# Substitutions in a minibinder against a MurR/RpiR regulator

The site on this MurR/RpiR family transcriptional regulator from Streptococcus uberis mixes hydrophobic side chains with charges of both signs. A binder, here a helical one of 69 residues, has to cover the nonpolar surface without stranding polar groups away from water. All structures and binding changes described are computed, not measured.

Target sequence: MLIKEELETYPFSPAEAVTVAFILREVEVLENLSIQAIAKKTYTQPSTLVRIAKKLGFKGWVDFKKAYLAEHDYLTRSFTKVDSNIPFSALDNPMSIAKKNWYFRKGYNR

Starting binder and first baseline: SLPSRSELVKEVVKAAKNFKDVDENIVEALTYNVLVFAKEEAGLPSDHIDPKLAAEIKKEVLAELAAQQ

Folding the sequences together gives this model.
């Protein structure tokens, strides 16, 4: 399951829901925002972002943000004509992706 | 001191504009978050938010957002 899908389906609390909605809708700016900036824009605290990340199985916010942005970048590049002959193992659970480091994006796709 | 209701409505409307789309659930949650923030900034206890005040602010925010579209 994609991290995006986990964000959409996990039963977050009302206090967390604002931050999750921001994460889902504003992925393009998320890379350039600190945890403090995101908390400020959503009128919450950095601890809320850490809690969201841990609920999805990440160690903390930094690990979540890295994996989420990598997923977004992968999905965007797959749309734009990357000719990939990826072996058909099922896509890893997004939480597993964060723990394994994704190396496929290092370059030579034939 | 705690900001006026109209000031709180303006703060929630401003915060709602950080989102590409906003629905009533987001406005409600933002209203609670803004009230907690405002109480903490005023040095007031923030562990209880009056649900009637929050509902009134939410209603005014939704009306203002609709009027600005």

## E11R, N18D and L30K

The E11R/N18D/L30K mutant's predicted affinity is far lower than the baseline's, and no reliable pose emerges. In the baseline, binder Glu11 hydrogen-bonds to target Tyr43, binder Asn18 to the backbone of target Lys41, and binder Leu30 rests against target Val18. Burying a lysine there may be costly, but the three charge changes cannot be separated.

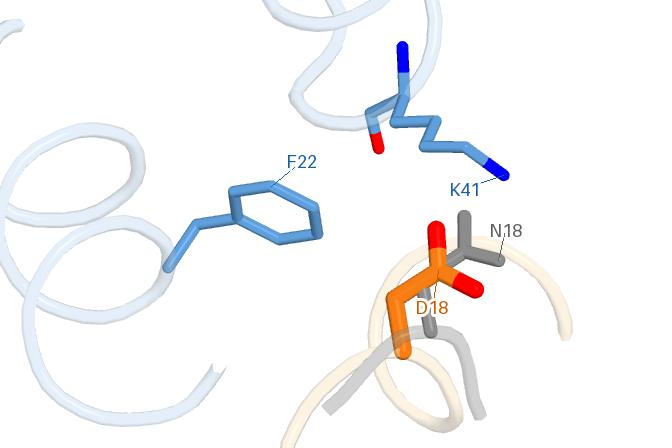
N18D overlaid on the baseline pose near target Phe22 and Lys41, with the old side chain gray, the new one orange and target residues blue. Here and below, any dashes link polar atoms that lie close in one sampled model; a bond that most other predictions lack is treated as absent in the text.

## F19D

For the binder carrying F19D, predicted association is strongly disfavored relative to the baseline. Phe19, in a binder loop, nestles against target Val18, Ala21 and Phe22, whereas the mutant cannot be placed with confidence. A carboxylate probably suits this hydrophobic patch poorly.

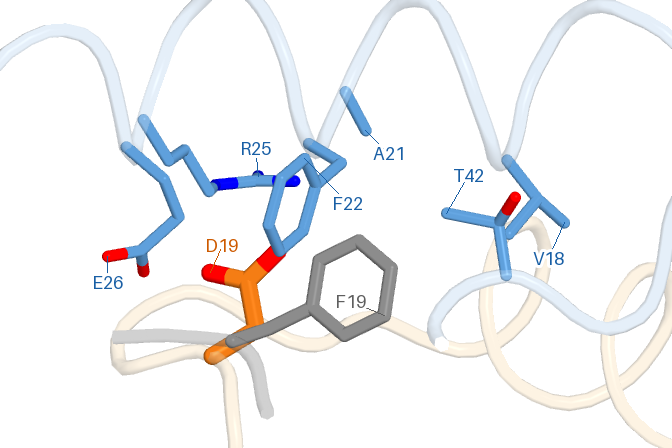
F19D overlaid on the baseline pose near target Val18, Ala21 and Phe22.

## I26L and F37Q

If I26L and F37Q are applied, binding is predicted to rise sharply, and both are carried forward. Binder Leu26 only grazes target Ala21 and Arg25, where isoleucine sat snugly. Binder Gln37 keeps the contact with target Tyr43, which binder Glu11 now also leans against, while binder Ala29 loosens from target Val18. These contacts do not readily explain so large a gain.

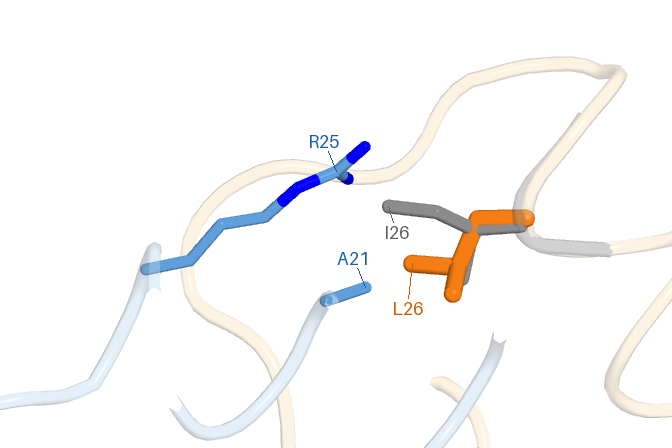
I26L near target Ala21 and Arg25, with the old binder overlaid on the new pose.

## D23S

Predicted binding after D23S is weaker. Asp23, in the binder loop, forms a salt bridge with target Arg25, which serine merely brushes. Losing the charge pair is the likely cost.

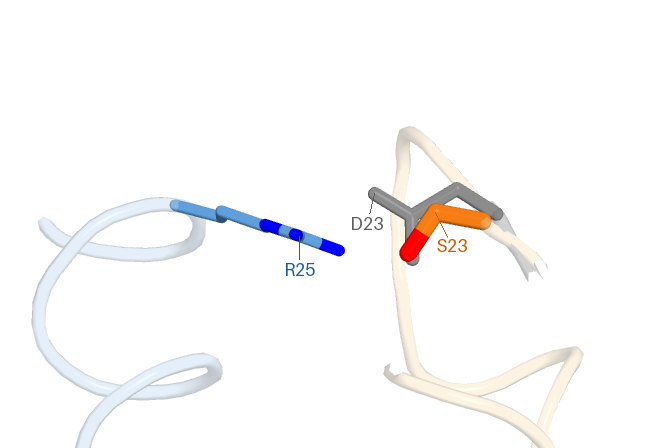
D23S beside target Arg25.

## A29G

The A29G mutant's computed affinity seems about the same as the baseline's, so alanine stays. In binder helix 2, either residue hardly reaches target Val18, suggesting that the methyl group contributes little. Binder Phe19 loses its contact with that valine without evident penalty.

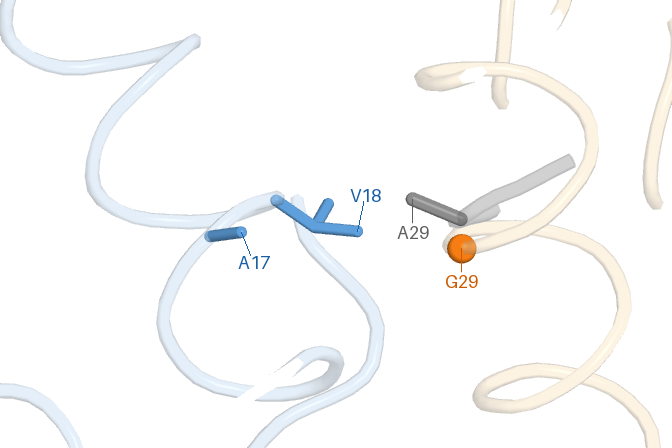
A29G near target Ala17 and Val18.

## D21F, L30I and N33V

With D21F, L30I and N33V, modelled association is heavily disfavored, and no dependable pose remains. In the baseline, binder Asp21 hydrogen-bonds through its backbone to target Arg25, and binder Leu30 meets target Val18. Binder Asn33 lies against target Val18 and Tyr43 and hydrogen-bonds to the target's Thr42 backbone. Valine's side chain cannot make that bond, which is one possible cause.

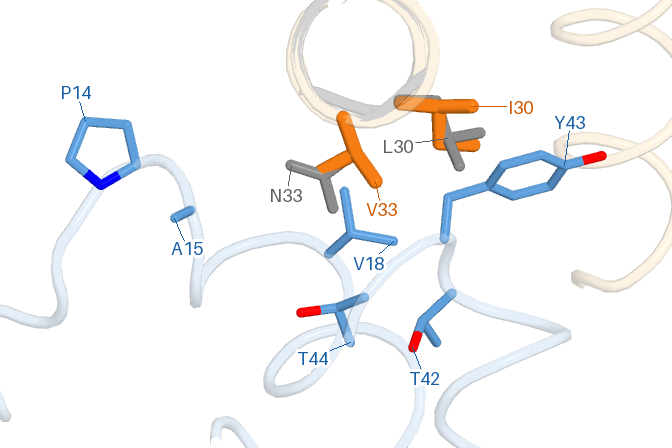
N33V and L30I overlaid on the baseline pose near target Val18, Thr42 and Tyr43.

## F19I, N33R and Q37E

If F19I, N33R and Q37E are introduced, binding is expected to fall steeply. The mutant has no trustworthy pose. It removes the binder's ring from the hydrophobic patch and puts charges at positions that contacted target Tyr43, and any of these changes could be responsible.

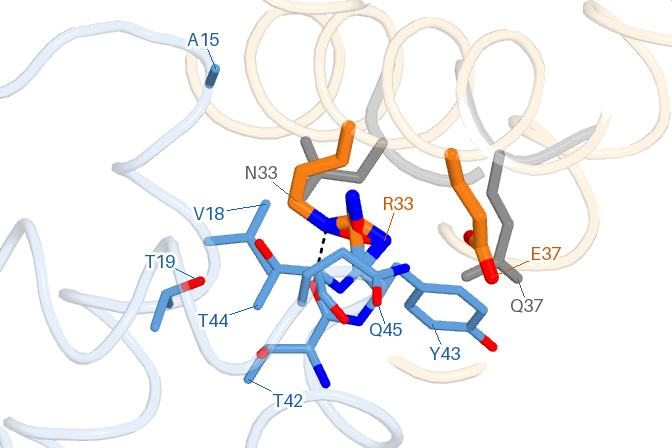
N33R and Q37E near target Val18, Thr42 and Tyr43.

## F19Y

Modelled binding after F19Y is far weaker, with no convincing placement. Tyrosine adds only a hydroxyl, so the patch formed by target Val18, Ala21 and Phe22 may lack either room or a polar partner for it.

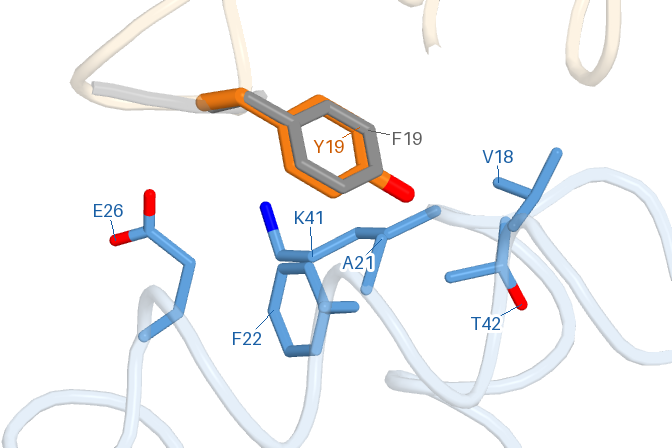
F19Y overlaid on the baseline pose near target Val18, Ala21 and Phe22.

## V34G

The V34G mutant's predicted affinity is much lower than the baseline's, and its pose is uncertain. Binder Val34 sits against target Tyr43. Glycine removes that nonpolar surface and may also loosen helix 2.

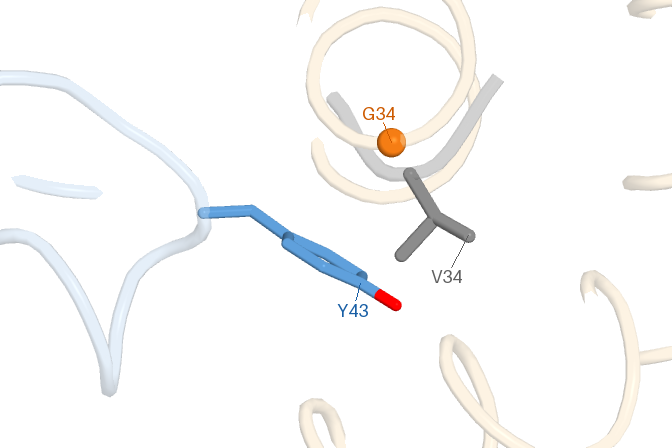
V34G beside target Tyr43.

## E11A and L30I

For the binder carrying E11A and L30I, computed association is roughly on par with the baseline, and neither is kept. Ala11, in binder helix 1, gives up glutamate's hydrogen bond and most of its contact with target Tyr43, while binder Ile30 still covers target Val18. The bond appears dispensable, unless the substitutions offset each other.

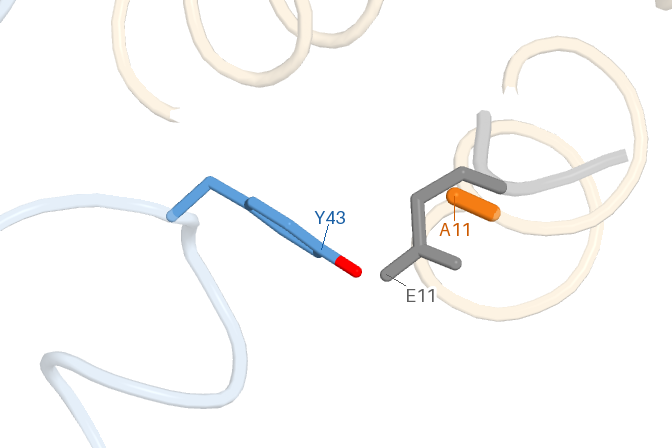
E11A beside target Tyr43.

## N18Y and K20T

If N18Y and K20T are applied, predicted binding drops sharply, leaving no reliable pose. The substitutions remove the binder amide that bonds to the backbone of target Lys41 and the binder charge that pairs with target Glu28. Either loss could matter.

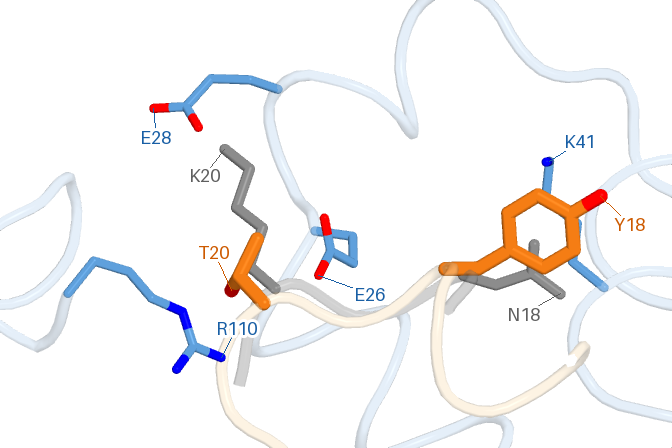
K20T and N18Y overlaid on the baseline pose near target Glu26, Glu28 and Lys41.

## F19Y, K20Y and Q37E

Computed binding after F19Y, K20Y and Q37E is far weaker. The binder adopts a different pose, with its Tyr19 against target Val62 and Lys66 and hydrogen-bonded to target Asp63. Binder Tyr20 and Glu37 find no lasting partners, and the new contacts apparently cannot replace the original ones.

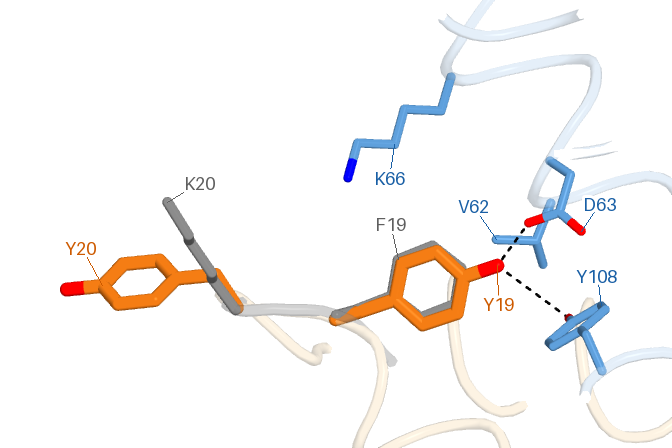
F19Y and K20Y with target Val62, Asp63 and Lys66, the old binder overlaid on the new pose.

## F19Y, D21R and L26Q

The F19Y/D21R/L26Q mutant's modelled affinity is far below the baseline's, and its placement is unresolved. F19Y, already damaging alone, may suffice to explain this. Binder Arg21 could also repel target Arg25, while binder Gln26 adds polarity near target Ala21.

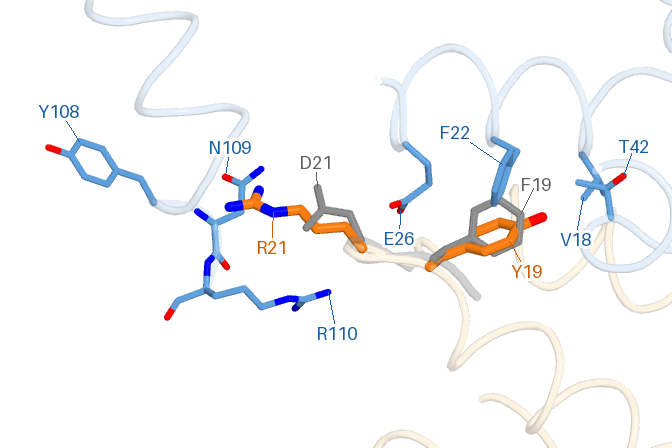
F19Y and D21R overlaid on the baseline pose near target Val18, Phe22 and Glu26.

## D21Y, A29G and L53Y

For the binder carrying D21Y, A29G and L53Y, predicted association is strongly favored, making it the new baseline. Binder Tyr21 keeps the backbone hydrogen bond to target Arg25 and now also lies against that residue, plausibly because aromatic rings pair well with arginine. Binder Lys20 gains contact with the same arginine, and binder Leu26 with target Val18, which binder Phe19 leaves.

Binder Gly29, neutral earlier, only skims the target, and Tyr53 in binder helix 3 makes no persistent contact. This points toward Tyr21 without isolating it.

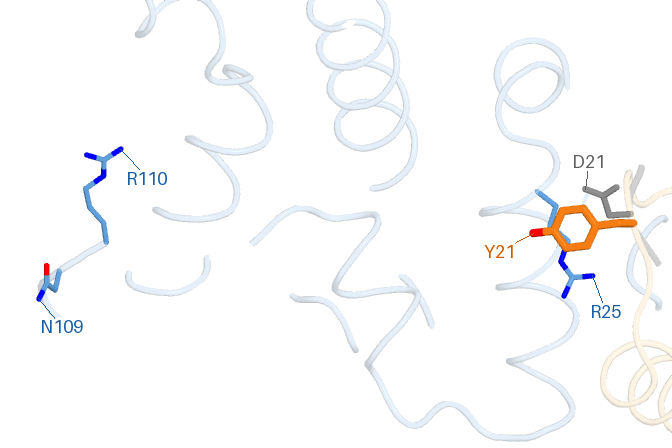
D21Y near target Arg25, Asn109 and Arg110.

## N18E, L26W and N33R

If N18E, L26W and N33R are introduced, binding is predicted to fall far below the new baseline, with no credible pose. Both binder asparagines hydrogen-bond to the target backbone, at Lys41 and Thr42, and binder Leu26 fits against target Val18. Lost bonds and crowding by larger side chains are both plausible causes.

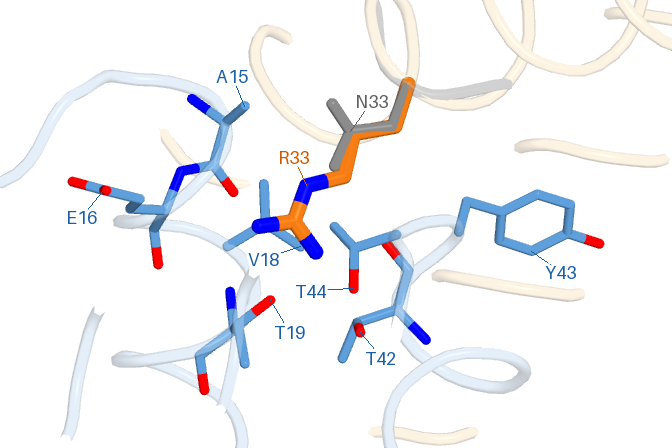
N33R overlaid on the baseline pose near target Ala15, Thr42 and Tyr43.

## K20Y

Predicted binding after K20Y is much weaker. Binder Lys20 runs along target Arg25 and Glu26, hydrogen-bonds to that arginine's backbone and forms a salt bridge with target Glu28. Tyrosine retains only the bond from its own backbone to target Glu26. This acidic edge seems to call for a flexible, positive side chain.

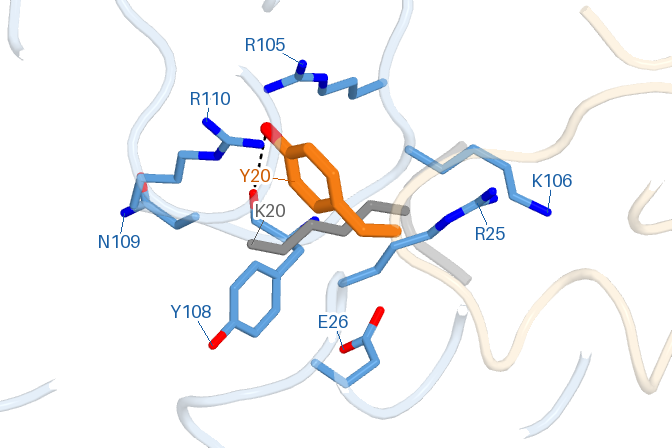
K20Y near target Arg25 and Glu26, with the old binder overlaid on the new pose.

## E11R, N33L and Q37R

The E11R/N33L/Q37R mutant's computed affinity is far lower than the baseline's. Binder Leu33 contacts target Ala15, Val18 and Tyr43 but forfeits the bond to the target's Thr42 backbone. Binder Arg11 loses the hydrogen bond to target Tyr43, while binder Arg37 stays against that residue. Since position 11 tolerated alanine earlier, the lost backbone bond or the added positive charge is the likelier cause.

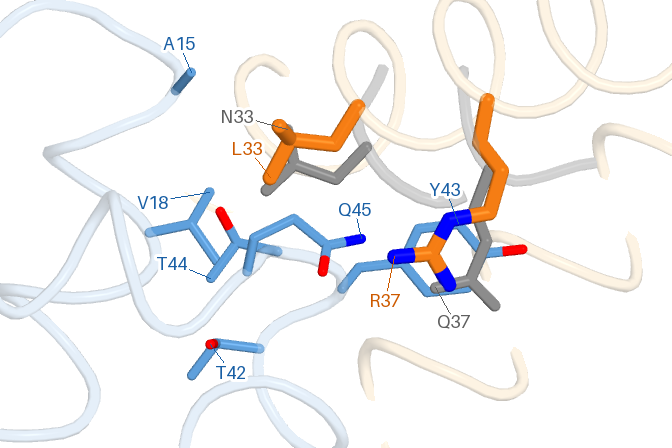
N33L and Q37R near target Ala15, Val18, Thr42 and Tyr43.

## Y32M

With Y32M, modelled association is favored over the baseline, and the substitution is kept. Tyr32, in binder helix 2, contacts target Ala15, whereas methionine meets target Tyr108. That tyrosine also gains a hydrogen bond with binder Asn33 and a contact with binder Val36, and binder Asn33 reaches target Arg110. The flexible methionine may let this target loop settle against the helix.

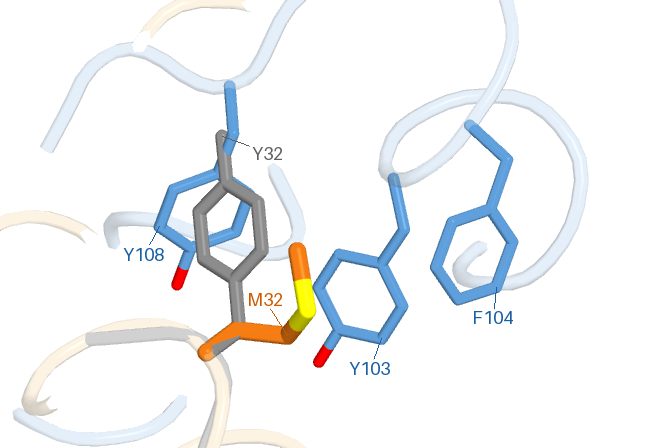
Y32M near target Tyr103, Phe104 and Tyr108, with the old binder overlaid on the new pose.

## Y21D

If Y21D is applied, predicted binding falls steeply, so tyrosine stays. Binder Asp21 preserves the backbone hydrogen bond to target Arg25 but no longer lies against it. The pose shifts, and the binder's Met32 and Asn33 lose their contacts with the target's Tyr108 loop. This lone reversal supports a role for the ring, perhaps in holding the binder's orientation.

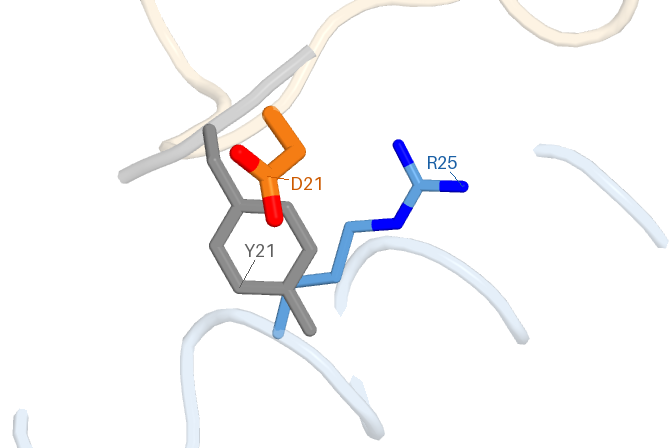
Y21D beside target Arg25.

## The resulting design

The best design is the Y32M mutant, which also carries D21Y, I26L, A29G, F37Q and L53Y. It is predicted to bind far better than the start, with a confidently modelled interface.

Final sequence: SLPSRSELVKEVVKAAKNFKYVDENLVEGLTMNVLVQAKEEAGLPSDHIDPKYAAEIKKEVLAELAAQQ

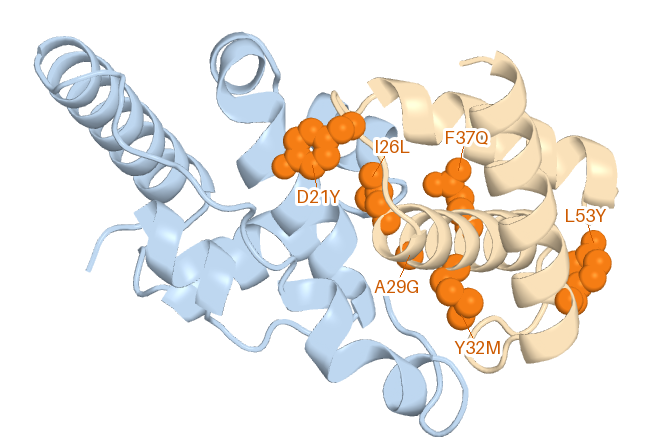
The whole final complex, with the target pale blue, the binder pale orange and side chains that differ from the start as orange spheres.

## What this target wants from a binder

In the binder loop, the predictions favor phenylalanine at 19 against target Ala21 and Phe22, lysine at 20 for target Glu28, and tyrosine at 21 with aspartate at 23 around target Arg25. Single substitutions support each choice.

Along binder helix 2, they favor valine at 34 against target Tyr43 and methionine at 32 against target Tyr108. Aliphatic residues at binder positions 26 and 30 cover target Val18, and the binder's Asn18 and Asn33 bond to the target backbone, though their importance is inferred only from combined substitutions. The modelled salt bridges from binder Glu28 and Glu40 to target Lys99 and Arg110, respectively, remain untested.

Binder positions 11 and 29 appear to tolerate smaller residues. The predictions argue against a charge or hydroxyl at binder position 19, glycine at 34, losing the ring at 21, and giving up the loop's salt bridges.